The target was a DUF1772-domain-containing protein from Mortierellaceae.

Target sequence: MPVVHQFRAVANTSNVLLITKIVTISSMGIYAGSALNFNTVIMPSLRRFAWNSSLSVWGEMFILSKPIQFTSIMTSVIGGSILFYQTRNPYYLAGAAMMGSILFYTNVLLHPIHAHLLDIRKHSREEPSVEEMLIQWDAIHFGRTLLSYGAMVVTLYAALSGPGYTRVSL

Starting minibinder: PSERTKEQIALFLTILAGFTVGGILEEADEAGDEEAGDAAAEKVIAETEEMISRLFNDEPPKPGTPLDIYLAQWENF

Computed backbone of the complex, before any changes:
Amino acid sequence: MPVVHQFRAVANTSNVLLITKIVTISSMGIYAGSALNFNTVIMPSLRRFAWNSSLSVWGEMFILSKPIQFTSIMTSVIGGSILFYQTRNPYYLAGAAMMGSILFYTNVLLHPIHAHLLDIRKHSREEPSVEEMLIQWDAIHFGRTLLSYGAMVVTLYAALSGPGYTRVSL
Amino acid sequence: PSERTKEQIALFLTILAGFTVGGILEEADEAGDEEAGDAAAEKVIAETEEMISRLFNDEPPKPGTPLDIYLAQWENF
Repeated sequence: MPVVHQFRAVANTSNVLLITKIVTISSMGIYAGSALNFNTVIMPSLRRFAWNSSLSVWGEMFILSKPIQFTSIMTSVIGGSILFYQTRNPYYLAGAAMMGSILFYTNVLLHPIHAHLLDIRKHSREEPSVEEMLIQWDAIHFGRTLLSYGAMVVTLYAALSGPGYTRVSL
Repeated sequence: PSERTKEQIALFLTILAGFTVGGILEEADEAGDEEAGDAAAEKVIAETEEMISRLFNDEPPKPGTPLDIYLAQWENF
């Protein structure tokens, strides 16, 4: 099987650890950047429009962003957990736990709000309070952004200073 | 789910398979049993292809698989 042989050529040494670090930290960065873009660009831009236009566009951006955001979180949690298992460095566990806590934070604090917003959008209901709900959503969403940047910083610190990887000499 | 969403889920499943195969081959090399490692890795690749096939054919995932777990957590995000 040529695929397994190609995996074996890549996976045989410290390459597995290096690749896992790269994938994990890149996934944290993709999520953190995507989340920050909502707080700093998208939501402020939408406030310039009427609530019904803002809701329409917000809903589309939410639906299109969800796959990459959720995939980035899941990859980060799994990768960080693997890094902890392999290196026993608790900073990797902290990073994985911080990314995983985004799921709990979302389920408790954000999901009620954006599920309601998506329902209003789907049924085209007249609901001027949507403007306040979008502002509230943005403010609470910033918690996810902060958690993800914290997780990325902690995981980077572990990767650049911890045992289990050869230091790069410049 | 949309075609784009399915592509992102397939990406996740592929990344997970890569992690799993890497771990399997590393353990097999430590045990000196390359043939067992290759066989286990081939099984993971085949199972991943099955999950991706189910995803794109709109078939329900097998319980307890990575696709099942992904979709269960997806509902609340």

Every structure here, and every gain, loss or tie in binding, was a computational estimate rather than a measurement.

With T5Y+F77H, the binder's predicted affinity fell below that of the starting design, the first incumbent. Binder Thr5 had rested against target Pro67, while the binder's C-terminal Phe77 had nestled among target residues including Phe70, Ile73 and Leu103. The variant could not be placed reliably on the target, so its new contacts were unknown.

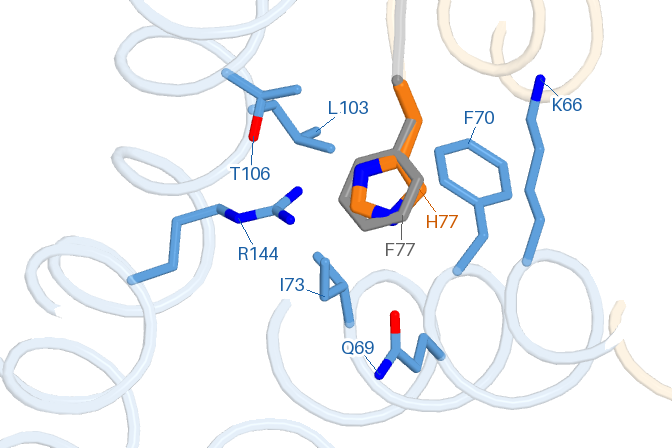
F77H, with the old side chain in gray, the new one in orange, and target residues including Phe70, Ile73 and Leu103 in blue. These views use one predicted model apiece and draw its polar contacts as dashes; some don't hold up in repeat predictions, and the text doesn't count them.

The A41F+F77M change seemed to hurt modelled binding. Binder Ala41, in helix 2, had sat against target Val4. Phenylalanine may have crowded that spot, or methionine may have been a poor substitute for the binder's Phe77 ring, but no dependable structure emerged to settle it.

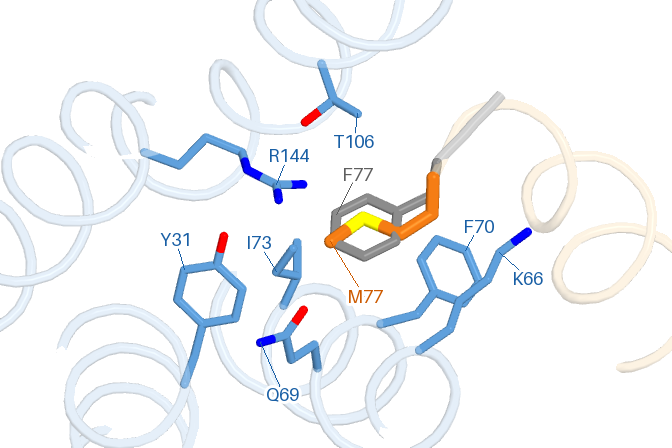
F77M beside target residues including Tyr31, Phe70 and Ile73.

D38N+F77D was predicted to weaken binding. It removed the charge with which binder Asp38 had formed a salt bridge to target Arg8, and replaced the well-enclosed Phe77 with an acid. Either could have been costly, though the binding geometry was again uncertain.

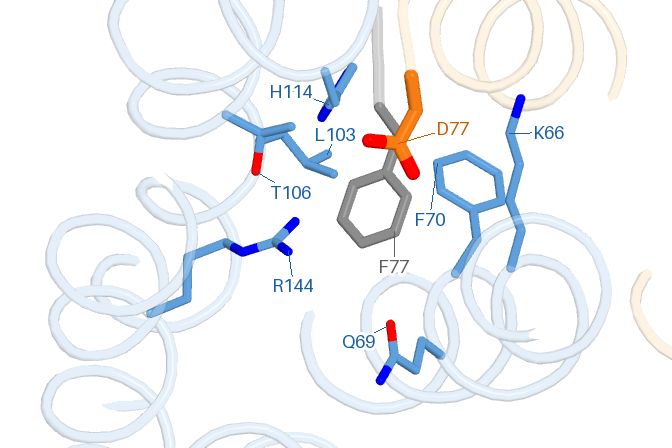
F77D beside target residues including Lys66, Phe70 and His114.

E75K+F77H was expected to weaken the complex. Binder Glu75, in helix 3, had only grazed target His111, and the variant found no trustworthy placement. Losing Phe77 was the common thread so far, which suggested that its ring mattered, although it had always been changed alongside another residue.

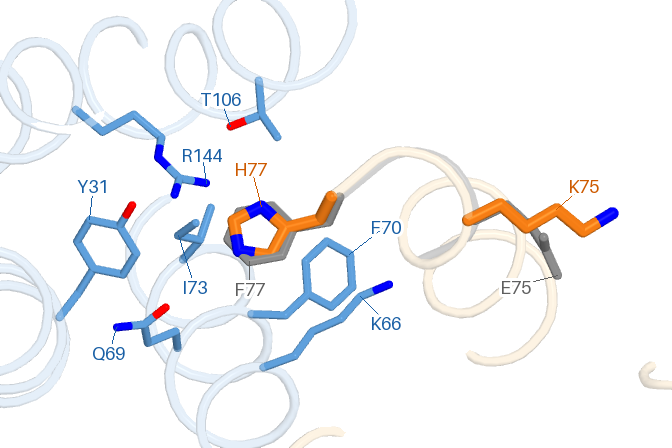
E75K+F77H with target residues including Gln69, Phe70 and Arg144.

For the binder carrying W74Y, predicted association was strongly favored, and this variant became the incumbent. Like the tryptophan before it, Tyr74 in helix 3 lay against target Lys66, Pro67 and Phe70 and made a backbone hydrogen bond to Lys66. Elsewhere, binder Gln8 gained a backbone hydrogen bond to target Thr71, and binder Asn76 left target Asn107. The smaller ring may have let the helices seat better, but the unchanged local contacts did not explain so large a gain.

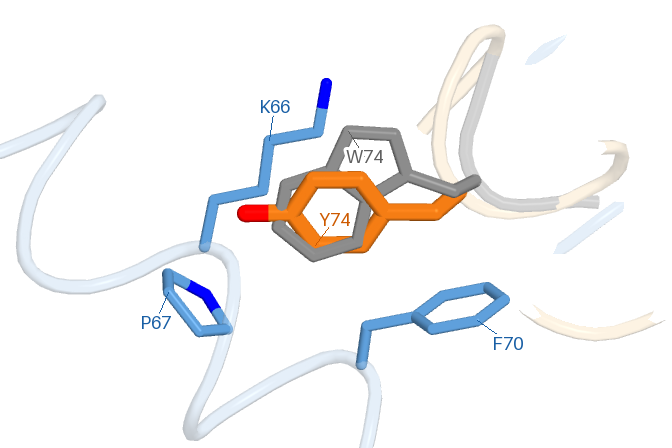
W74Y against target Lys66, Pro67 and Phe70.

For Y70E+Q73L, the computed verdict was much weaker binding than the incumbent's. In helix 3, Glu70 still touched target Phe70 but lacked the tyrosine's hydrogen bond to target Thr71. Leu73 kept the glutamine's contact with target Phe70 and added Met74. Placing a carboxylate beside this greasy patch seemed the likelier problem.

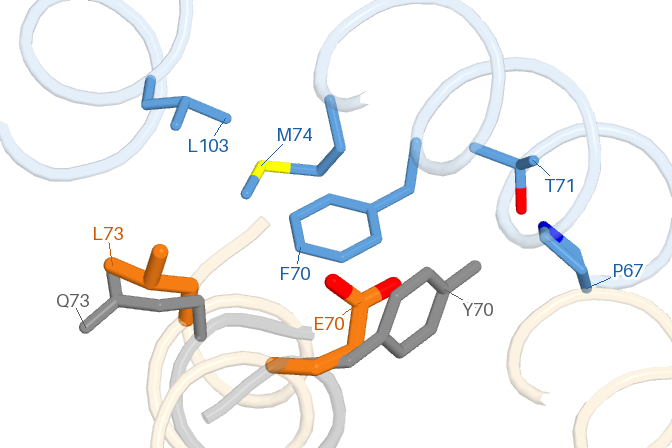
Y70E+Q73L near target Phe70, Thr71 and Met74.

With E26V+Q73L, predicted affinity rose, and both mutations joined the incumbent. Glu26 in helix 1 had hardly reached target Val16 and Gln86, whereas valine settled against target Ala11, Asn12, Thr13 and Val16. Binder Leu73 again added target Met74, while binder Asp29 lost its salt bridge to target Arg8. Both new side chains plausibly improved nonpolar packing, so the credit could not be divided, but the result cast further suspicion on Y70E.

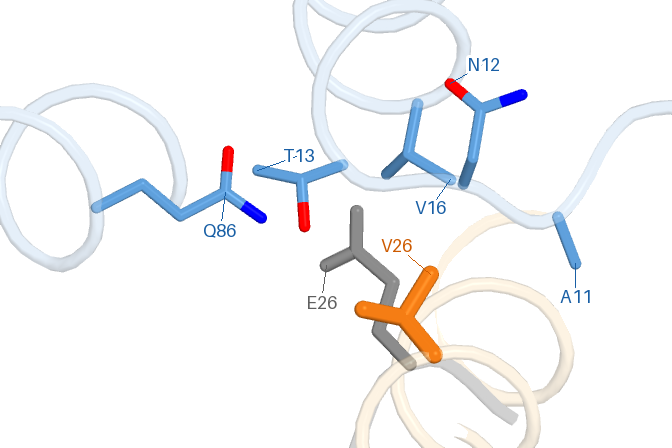
E26V among target Ala11, Asn12, Thr13, Val16 and Gln86.

The L73V+Y74R change appeared to hurt predicted binding badly. The shorter Val73 kept target Phe70 but no longer reached Met74. Arg74 lost the contact with target Pro67 and the backbone hydrogen bond to target Lys66, and brought a positive charge close to that lysine. Poorer packing and repulsion probably both contributed.

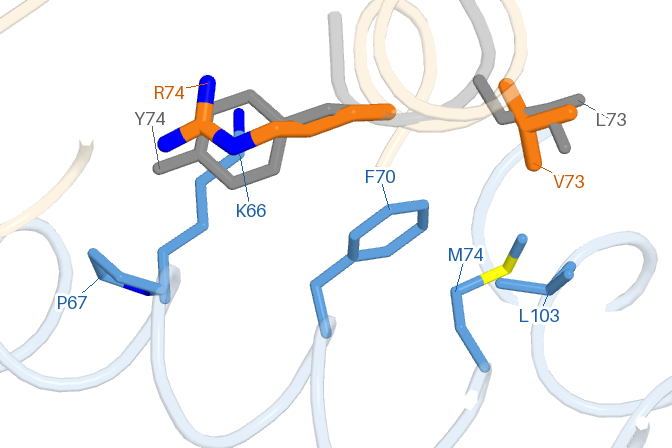
L73V+Y74R near target Lys66, Pro67, Phe70 and Met74.

Y74H was predicted to weaken binding. Histidine preserved the backbone hydrogen bond to target Lys66 and still leaned on Lys66 and Phe70, but it lost Pro67. Binder Tyr70 also slipped away from target Met74. The smaller, more polar ring apparently covered this surface less well than tyrosine.

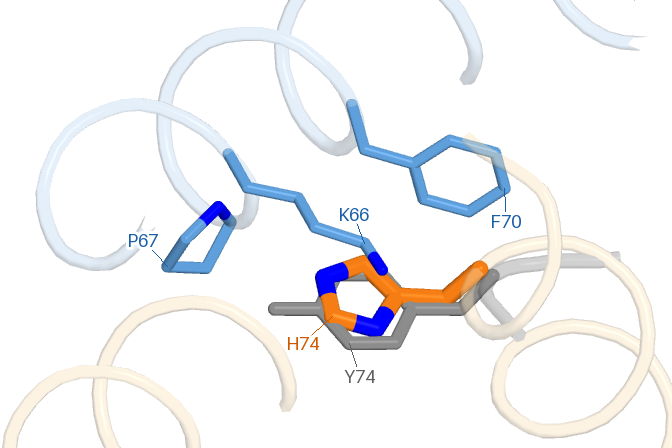
Y74H with target Lys66, Pro67 and Phe70.

G22A+Y70I was expected to loosen the complex. In helix 1, Ala22 turned glycine's glancing contact with target Val16 into proper packing. Ile70 retained target Phe70 and Met74 but could not supply tyrosine's hydrogen bond to Thr71. Both replacements of binder Tyr70 had lost that bond and appeared in poorer variants, hinting that hydrophobicity alone was insufficient there.

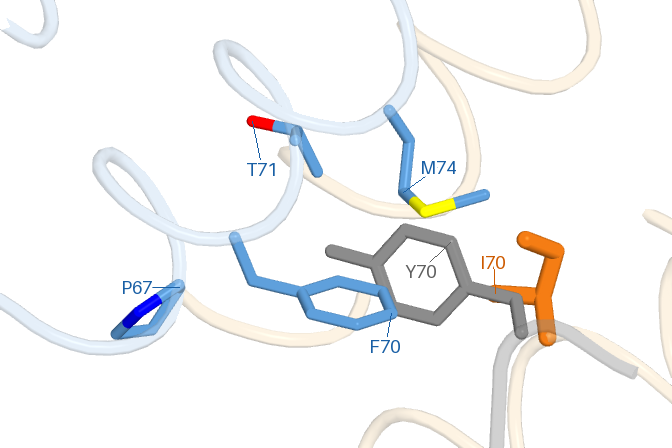
Y70I beside target Pro67, Phe70, Thr71 and Met74.

For the binder carrying Q8W+E34D, modelled association was about on par with the incumbent, which stayed in place. Trp8 in helix 1 kept target Pro67 and Ile68, and exchanged the backbone hydrogen bond to Thr71 for packing. In helix 2, the shorter Asp34 lost glutamate's salt bridge to target Arg8. The two mutations may have offset each other, or neither may have mattered much.

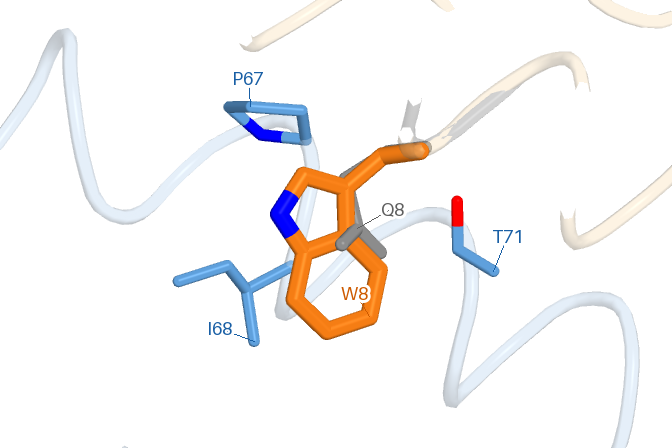
Q8W against target Pro67, Ile68 and Thr71.

For F19V+Y74R, the prediction was far weaker binding. Phe19 in helix 1 had spanned target Thr20, Val23, Ile78, Gly79 and Ile82, of which valine reached only Ile82. Arg74 again lost target Pro67 and sat near the like-charged Lys66, although this time the backbone hydrogen bond survived. An underfilled hydrophobic site and charge repulsion were both plausible causes.

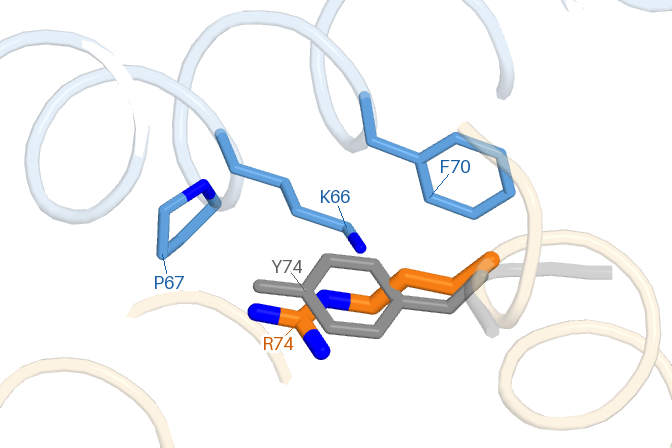
Y74R beside target Lys66, Pro67 and Phe70.

With F12L, computed affinity dropped sharply. Phe12 in helix 1 had bridged target Met74 and Ile78, while leucine touched Thr71 and Met74 and missed Ile78. Binder Gln8 also lost its backbone hydrogen bond to target Thr71. Since leucine is also hydrophobic, this single mutation suggested that the ring's reach and shape were what counted.

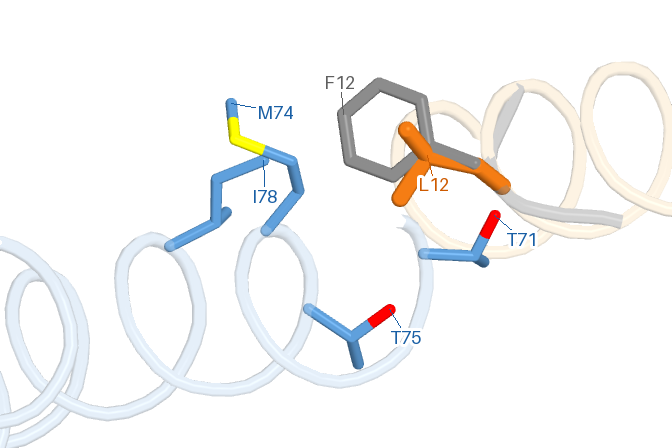
F12L near target Thr71, Met74, Thr75 and Ile78.

The L16Y+G23L change seemed to help predicted binding, and both helix 1 mutations were carried forward. Tyr16 lay on target Ile78, as leucine had. Gly23 had made no lasting contact, but Leu23 reached target Ile82 and Gln86. Binder Phe19 also picked up target Thr75, and binder Glu27 gained a hydrogen bond to target Tyr85. Filling the space beside the glycine was an appealing explanation, though neither mutation was tested alone.

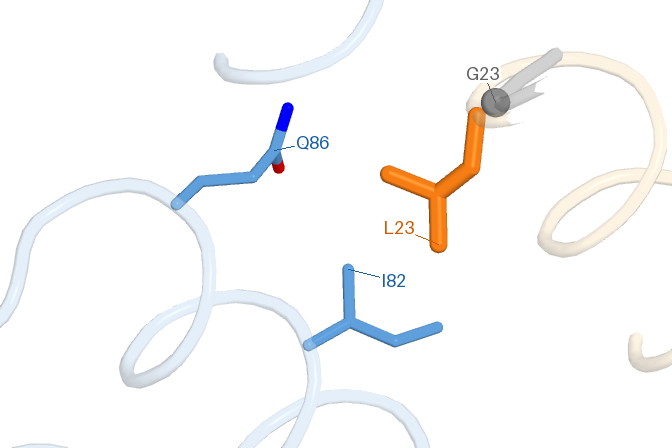
G23L beside target Ile82 and Gln86.

F12A was predicted to weaken binding severely. Alanine touched only target Thr71, giving up Met74 and Ile78. Binder Tyr16 also lost target Ile78, and binder Tyr70 lost target Met74. Together with F12L, this suggested that the binder's Phe12 both covered a hydrophobic patch and supported the contacts around it.

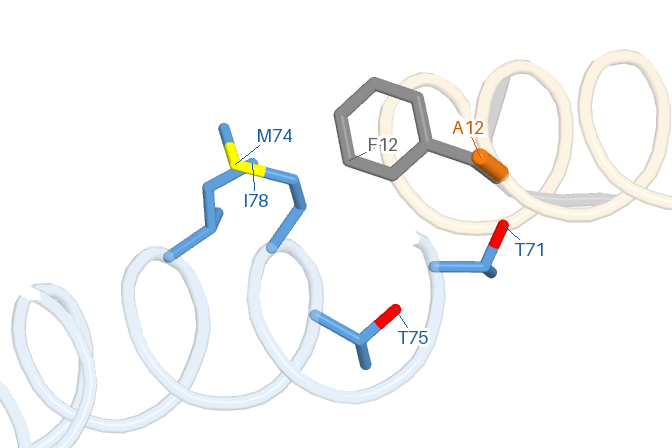
F12A near target Thr71, Met74, Thr75 and Ile78.

The best design overall carried L16Y+G23L+E26V+Q73L+W74Y and was predicted to bind far better than the start.

Final sequence: PSERTKEQIALFLTIYAGFTVGLILVEADEAGDEEAGDAAAEKVIAETEEMISRLFNDEPPKPGTPLDIYLALYENF

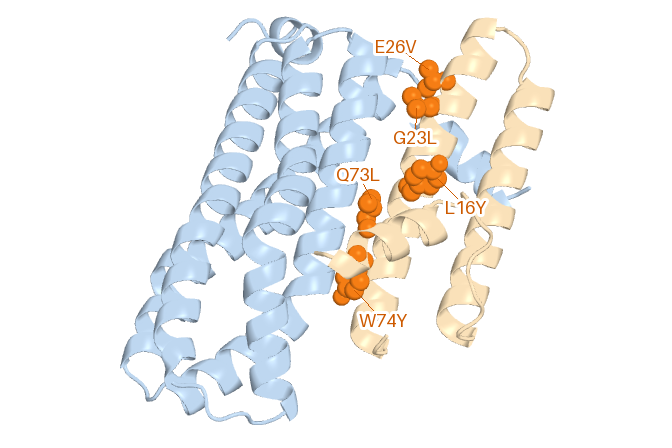
The final complex, with the target in pale blue, the binder in pale orange and the side chains that differ from the start as orange spheres.

Overall, the predictions favored a binder that laid aromatic rings on the target's hydrophobic helices. The clearest evidence supported binder Phe12 across target Met74 and Ile78, and binder Tyr74 against target Lys66, Pro67 and Phe70, where it outperformed tryptophan and histidine. Paired mutations also argued for keeping the binder's Phe19 and Phe77 in their largely nonpolar sites, and its Tyr70 hydrogen bonded to target Thr71.

Around that core, the favored variants added aliphatic side chains: binder Leu23 by target Ile82, Val26 by target Val16 and Leu73 by target Met74. Binder Tyr16 covered target Ile78, and binder Glu34 and Asp38 paired with target Arg8, though not every salt bridge to that arginine appeared essential. The predictions disfavored variants that shrank the binder's anchoring phenylalanines, put an acid against target Phe70, or placed a positive charge beside target Lys66.